# Nanobody recognition of a four helix bundle protein

The site on this four helix bundle protein poses a mixed chemical problem. Its helices expose leucine, methionine and phenylalanine among lysines, glutamates and an arginine, so a binder has to cover nonpolar surface while leaving each charge either a partner or access to water. Every structure here is a prediction, and every binding outcome is computed from those structures rather than measured.

Target sequence: MHNFKELKVWLQGISLSRLIFEITKAFPSEHKFSLDSQMFRSAISIPSNIAEGCSRKSEKDFRRFLDIALGSSFELETQIIIAKEVDLVTQEQYSELIYKTAEIQKMLNGLIKCLNS

Starting nanobody: EVQLVESGGGLVQPGGSLRLSCAASGFKLKLYYMSWVRQAPGKGLEWIGRIEYDGSTKYNPSLESLVTISRDNSKNTLYLQMNSLRAEDTATYYCAREIYSESDDPGDALDYWGQGTTVTVSS

This is the structural model for those sequences.
Amino acid sequence: MHNFKELKVWLQGISLSRLIFEITKAFPSEHKFSLDSQMFRSAISIPSNIAEGCSRKSEKDFRRFLDIALGSSFELETQIIIAKEVDLVTQEQYSELIYKTAEIQKMLNGLIKCLNS
Amino acid sequence: EVQLVESGGGLVQPGGSLRLSCAASGFKLKLYYMSWVRQAPGKGLEWIGRIEYDGSTKYNPSLESLVTISRDNSKNTLYLQMNSLRAEDTATYYCAREIYSESDDPGDALDYWGQGTTVTVSS
Repeated sequence: MHNFKELKVWLQGISLSRLIFEITKAFPSEHKFSLDSQMFRSAISIPSNIAEGCSRKSEKDFRRFLDIALGSSFELETQIIIAKEVDLVTQEQYSELIYKTAEIQKMLNGLIKCLNS
Repeated sequence: EVQLVESGGGLVQPGGSLRLSCAASGFKLKLYYMSWVRQAPGKGLEWIGRIEYDGSTKYNPSLESLVTISRDNSKNTLYLQMNSLRAEDTATYYCAREIYSESDDPGDALDYWGQGTTVTVSS
């Protein structure tokens, strides 16, 4: 049974990646190959690492990939904050992105804790 | 194949307590948010609460003092403890597995359901 496509945290990672793509698509052209690319790379790394962790045979290896996904979520959060500081996102976009990123971080932390016990 | 099988329902007197079980198979229960939902006769679905990855719980505020959700990951089993039962708690009780939904309705996020177990509170 392939469980990663049924995981809540993976699906939320996919949704966040779509939202990041939609928002960064509107960035001015001078940012197309820097912050927008970095944000999208960080965003897709989250569900990508969750999915790769699901292929691993041990819970220790699965947890290791969840740690990587969590790290990518901190990188993305930093990039969202930078985007707000330089007025590339609206307050409404910023609030939504921060909320969704924090929800994924909570889920990743919960899974990591669950797999350590 | 994913299966959820509730048990532990039956007739109970007002003021009594009851513990429902939900045996999960085909997936690891700890990797999913899991919910309890009930439906009183002739009424709509009422979300009771859920258990999250780290074992923390979130409850419908109207039921929070009456119920406790727990799990045993080694048995792949979810539990609902109900106390101080009243006639209005008569319902079919379901466990369900949570998936992501962009809707604000918690029921839209539940992809697999058990068949339900009936609790009747009557003297």

Numbering is sequential along each chain, not by an antibody scheme. Mutations are always in the binder, and each step is made on and compared with the template, the best design so far.

## CDR1 and the nonpolar edge

Step 1 is F27L+L31W, both in CDR1. Binder F27 has no steady contact with the target, while L31 rests against target F62. Predicted affinity falls. L27 also stays off the target, and W31 lies against target H2 and L115 instead of F62. The indole may fit this edge poorly, or the loop may miss internal support from F27.

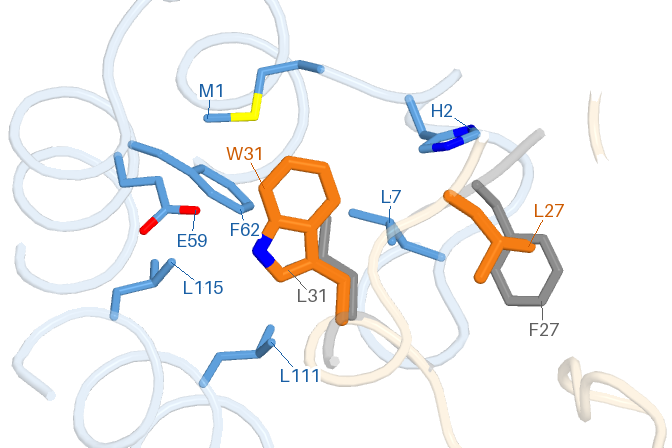
F27L+L31W near target H2, F62 and L115, with old side chains in gray, new ones in orange and target residues in blue. The close-ups each come from a single predicted structure, whose polar contacts are dashed; some don't hold up in repeat predictions, and the text doesn't count them.

## CDR3 and the helix bearing target L11

Step 2, D54Y+Y100Q, changes a CDR2 aspartate that touches target G110 and a CDR3 tyrosine that covers target L11, Q12 and S15, hydrogen bonding to the serine. Predicted affinity is far lower. The binder cannot be placed reliably, so no contacts explain the loss. Crowding at the glycine and removal of the CDR3 ring are both plausible causes.

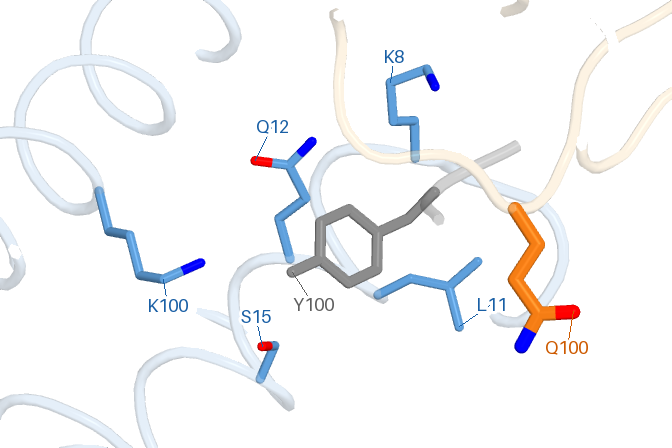
Y100Q with target K8, L11, Q12 and S15.

Step 3 is R97Y+Y100L. In CDR3, R97 forms a salt bridge with target E6, and Y100 spans target L11, Q12 and S15. The calculation disfavors the pair. Y97 only grazes target E6, and L100 keeps just target L11. Binder Y32 gains a hydrogen bond to target E6, while binder Y53 bonds to the backbone of target K8 and meets V9. These additions apparently cannot replace the ion pair and the ring's coverage.

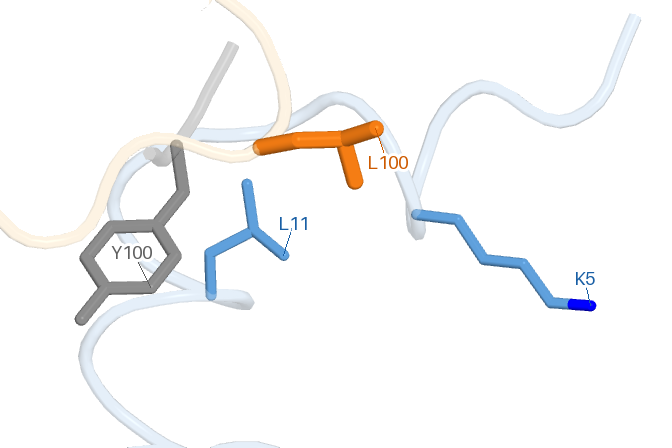
Y100L near target K5 and L11, with the old binder laid onto the new pose.

Step 4, K58E+Y100F, reverses the charge of a CDR2 residue with no steady target contact and removes the hydroxyl from the tyrosine that bonds to target S15. Predicted affinity rises, and both mutations enter the template. F100 lies against target K8, L11, Q12 and S15, so the hydrogen bond appears dispensable. E58 has no direct partner, though its charge may suit the target's lysines. Either mutation could supply the gain.

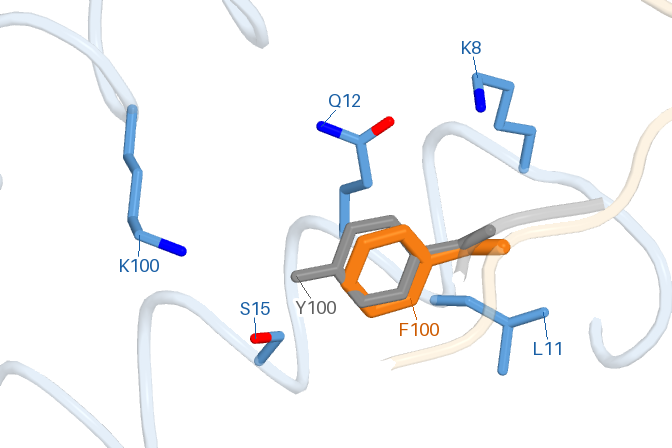
Y100F beside target K8, L11, Q12 and S15.

## Around target K8 and K106

Step 5 is E52Q+I99S. E52 in CDR2 forms a salt bridge with target K106, and I99 in CDR3 touches target E6 and L11. Predicted affinity is higher, and the pair is carried forward. Q52 hydrogen bonds to target K106, whose salt bridge passes to binder E58. S99 gives up the isoleucine's packing, and its backbone bonds to target K8. Giving the lysine both a neutral and an acidic partner may help, as may a smaller side chain at 99.

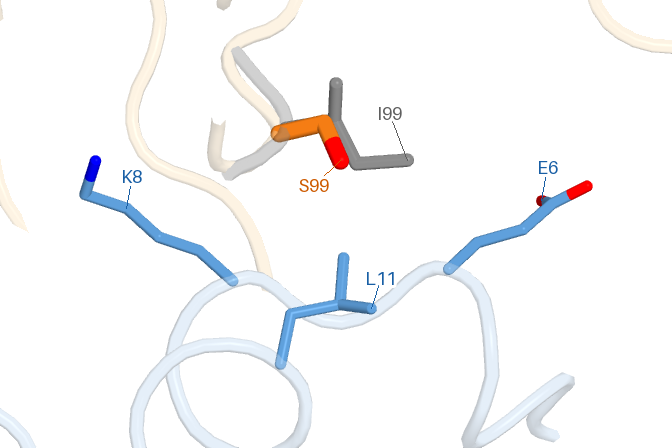
I99S with target E6, K8 and L11.

Step 6, L31P+F100I, replaces the leucine touching target H2 and F62 and the ring over target L11, Q12 and S15. Predicted affinity falls sharply, and the modelled complex is too uncertain to read. Proline may distort CDR1, and a β-branched isoleucine probably covers the helix less well than a flat ring.

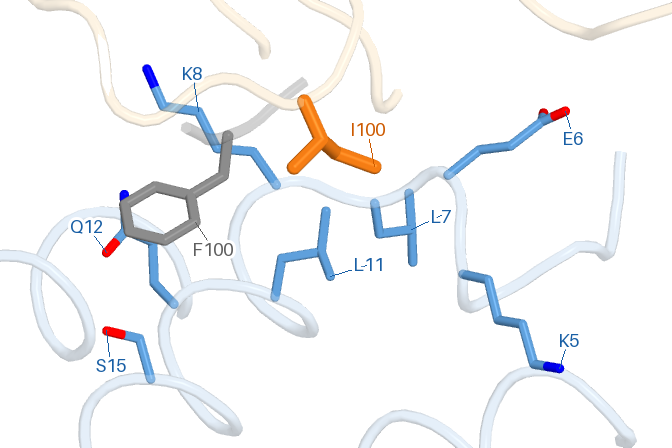
F100I among target K8, L11, Q12 and S15.

## CDR1 beside target E6 and L7

Step 7 is Y32F+G107L. Y32 in CDR1 contacts target L7, while G107 in CDR3 has no steady target partner. The calculation favors this design, which becomes the template. F32 touches target E6 and L7, and binder Y53 gains contact with target V9. Binder L107 stays off the interface, so any contribution from it is probably indirect, perhaps through loop shape. The contacts do not settle which mutation matters more.

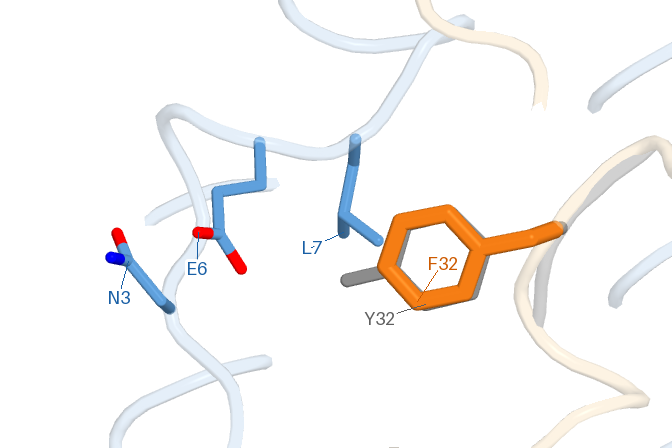
Y32F next to target N3, E6 and L7.

## The aromatic contacts across the loops

Step 8 is L31S+Y53V. Binder L31 now touches target H2. Y53 in CDR2 lies against target V9, M107, G110 and L111 and hydrogen bonds to the V9 backbone. Predicted affinity is much lower, with no dependable binding geometry. Valine is probably too short to span the two helices as tyrosine does, although serine also removes nonpolar surface from CDR1.

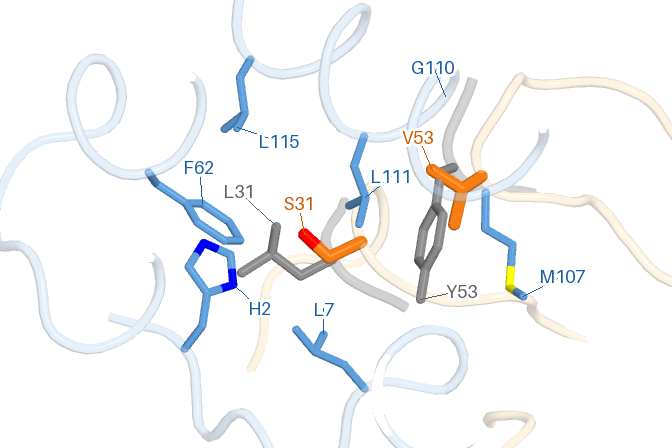
L31S+Y53V with target H2, F62, M107, G110 and L111.

Step 9, L31H+F100S, alters the leucine beside target H2 and the phenylalanine across target L11, Q12 and S15. The pair is strongly disfavored by the calculation. H31 meets target F62 instead, and S100 reaches only target L11. Uncovering that stretch of helix is a likely cost, but the histidine may share responsibility.

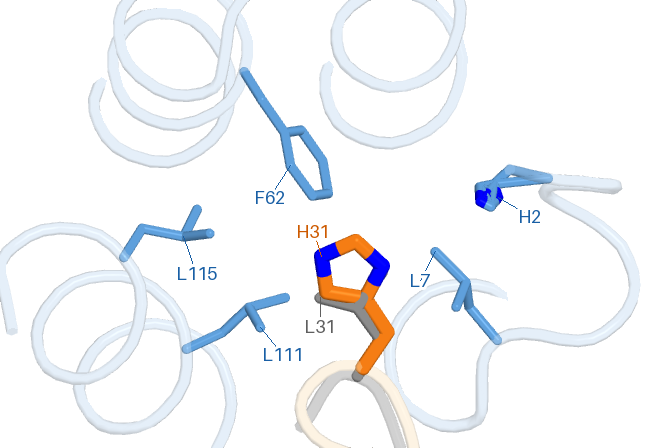
L31H near target H2, L7, F62, L111 and L115.

Step 10 is Y33Q+F100I. Y33 in CDR1 sits against target K8 and M107, and F100 covers target L11, Q12 and S15. Predicted affinity falls steeply, and no trustworthy placement emerges. Losing both rings probably removes too much packing surface, though the separate importance of Y33 remains unknown.

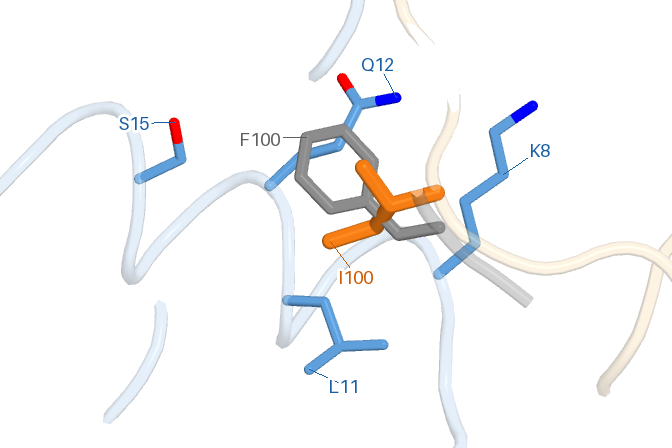
F100I beside target K8, L11, Q12 and S15.

Step 11, Y53L+F100L, puts leucine in place of the ring between target V9 and M107 and the ring over target L11, Q12 and S15. Predicted affinity is far lower. The new contacts cannot be assigned with confidence. Since leucine is also hydrophobic, the result suggests that at least one position needs something more specific, such as a ring's shape or reach.

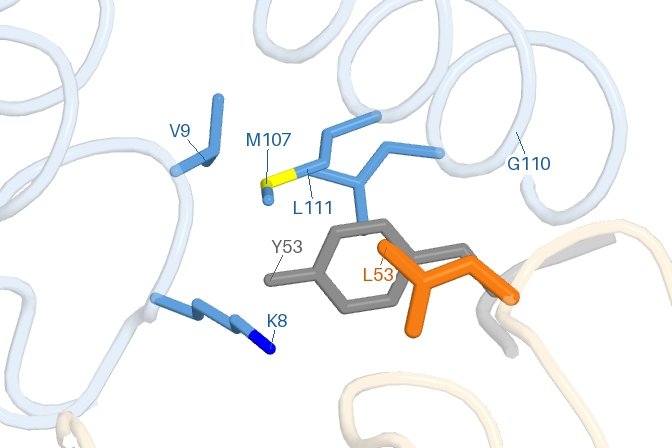
Y53L with target K8, V9, M107, G110 and L111.

## The polar contacts of CDR2 and CDR3

Step 12, Q52E+S99I, restores two starting residues. In the template, Q52 hydrogen bonds to target K106 and the S99 backbone to target K8. Predicted affinity falls. E52 regains its salt bridge to target K106, but binder E58 loses its own, suggesting that the acids compete. I99 keeps the backbone bond and touches target L11, so that bond alone cannot explain the advantage of Q52 with S99.

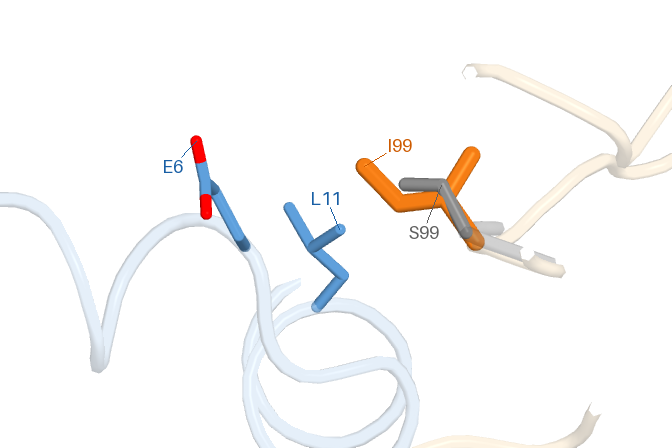
S99I near target E6 and L11.

Step 13 is Y53F+D54N. Binder Y53 bonds to the target V9 backbone while covering V9, M107, G110 and L111, and binder D54 rests on target G110. The calculation strongly disfavors the change. F53 retains target M107, G110 and L111 but loses V9 entirely, and N54 only brushes target G110 and K113. The missing hydroxyl may release a link between the helices, while neutralizing D54 may reduce attraction to nearby target lysines.

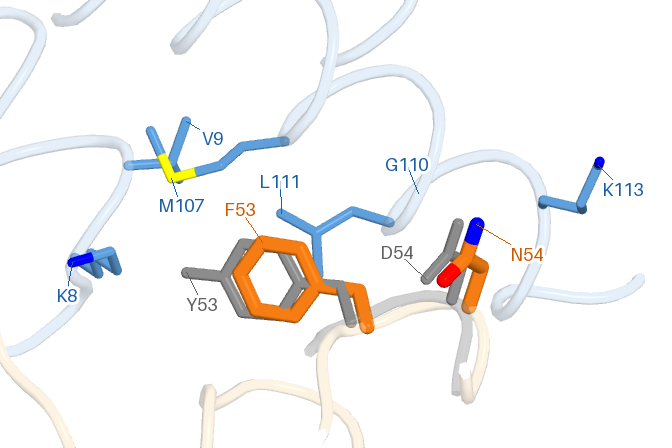
Y53F+D54N among target V9, M107, G110, L111 and K113.

Step 14, S99D+F100Y, changes the serine whose backbone bonds to target K8 and the adjacent ring on target L11, Q12 and S15. Predicted affinity is lower. D99 keeps the backbone bond and touches target L11, Y100 adds a hydrogen bond to target S15, and binder L31 shifts from target H2 to M1. Stripping water from the carboxylate or the hydroxyl may cost more than the added contacts return.

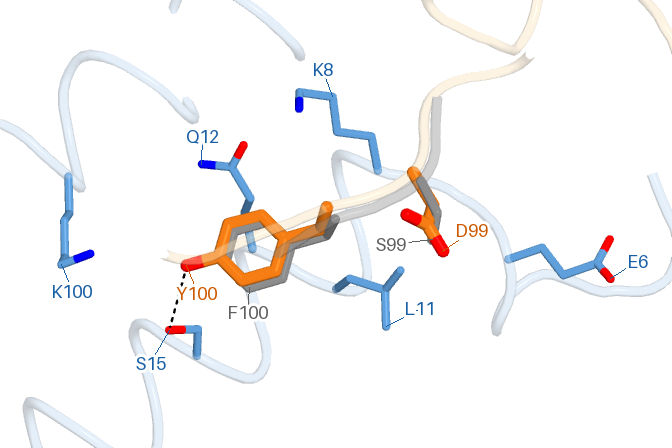
S99D+F100Y with target E6, K8, L11, Q12 and S15.

## The surface around target L111

Step 15 is L31F+S99V, at the leucine touching target H2 and the serine bonded through its backbone to target K8. Predicted affinity falls. F31 leaves target H2 for F62, L111 and L115, while V99 preserves the backbone bond. The broader nonpolar contact gives no clear explanation for the loss, though extra bulk at either position may fit less comfortably.

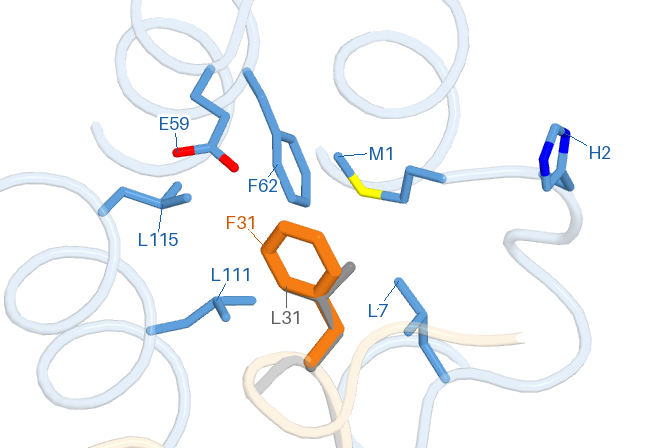
L31F near target H2, F62, L111 and L115.

Step 16, Y53F+S99T, changes the tyrosine bonded to the target V9 backbone and the serine bonded to target K8. This pair is disfavored by the calculation. T99 keeps its backbone bond, but F53 again loses target V9 while retaining M107, G110 and L111. Binder D54 also comes away from target G110, suggesting that the tyrosine hydroxyl helps seat CDR2.

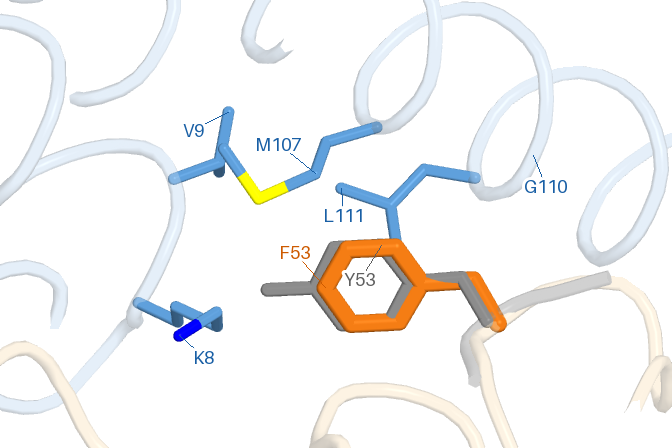
Y53F with target K8, V9, M107, G110 and L111.

Step 17 is Y53F+F100A, at the tyrosine linking target V9 to the M107 helix and the ring across target L11, Q12 and S15. Predicted affinity is much lower. F53 loses target V9, binder D54 loses target G110, and A100 touches only target L11. The CDR2 changes match step 16, so the larger loss probably reflects the missing ring at 100.

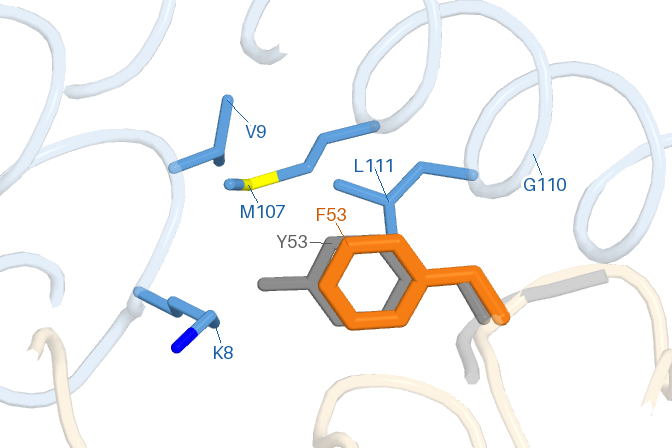
Y53F beside target V9, M107, G110 and L111.

## What the target wants from a binder

The best design is the template from step 7, carrying Y32F+E52Q+K58E+I99S+Y100F+G107L. Its predicted affinity is far higher than that of the starting nanobody, and its interface is modelled with confidence.

Final nanobody: EVQLVESGGGLVQPGGSLRLSCAASGFKLKLFYMSWVRQAPGKGLEWIGRIQYDGSTEYNPSLESLVTISRDNSKNTLYLQMNSLRAEDTATYYCARESFSESDDPLDALDYWGQGTTVTVSS

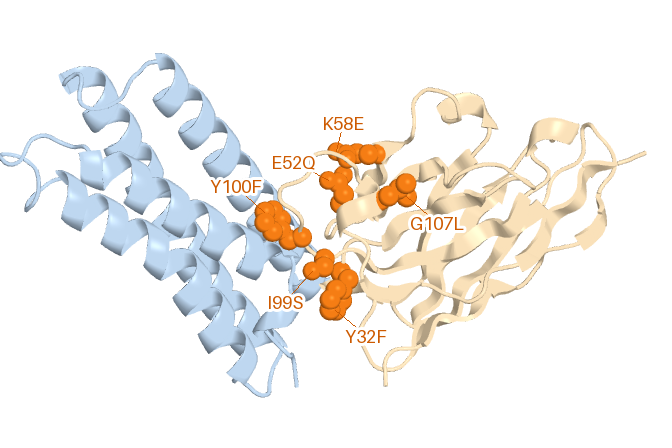
The final complex, with the target in pale blue, the binder in pale orange and side chains that differ from the start as orange spheres.

The predictions favor an aromatic center: tyrosine at binder 53, covering target M107, G110 and L111 while bonding to the V9 backbone, and phenylalanine at binder 100, across target L11, Q12 and S15. Binder F32 extends this surface to target E6 and L7, and binder Y33 to target K8 and M107. Nearby, the favored binder has leucine at 31, aspartate at 54 and a small serine at 99, with leucine at 107 outside the interface.

Complementary polar groups surround that center. The calculation prefers binder Q52 with E58 at target K106. It also retains salt bridges from binder K28 and K30 to target E59, binder R97 to target E6, binder E98 to target K8 and binder E102 to target R18, although of these only R97 is varied.

Because every step pairs two mutations, preferences at single positions remain inferences. With that limit, the predictions argue against nonaromatic residues at binder 33, 53 or 100, removal of the Y53 hydroxyl, a second acid at 52 beside E58, larger or charged residues at 99, and replacement of L31, D54 or R97.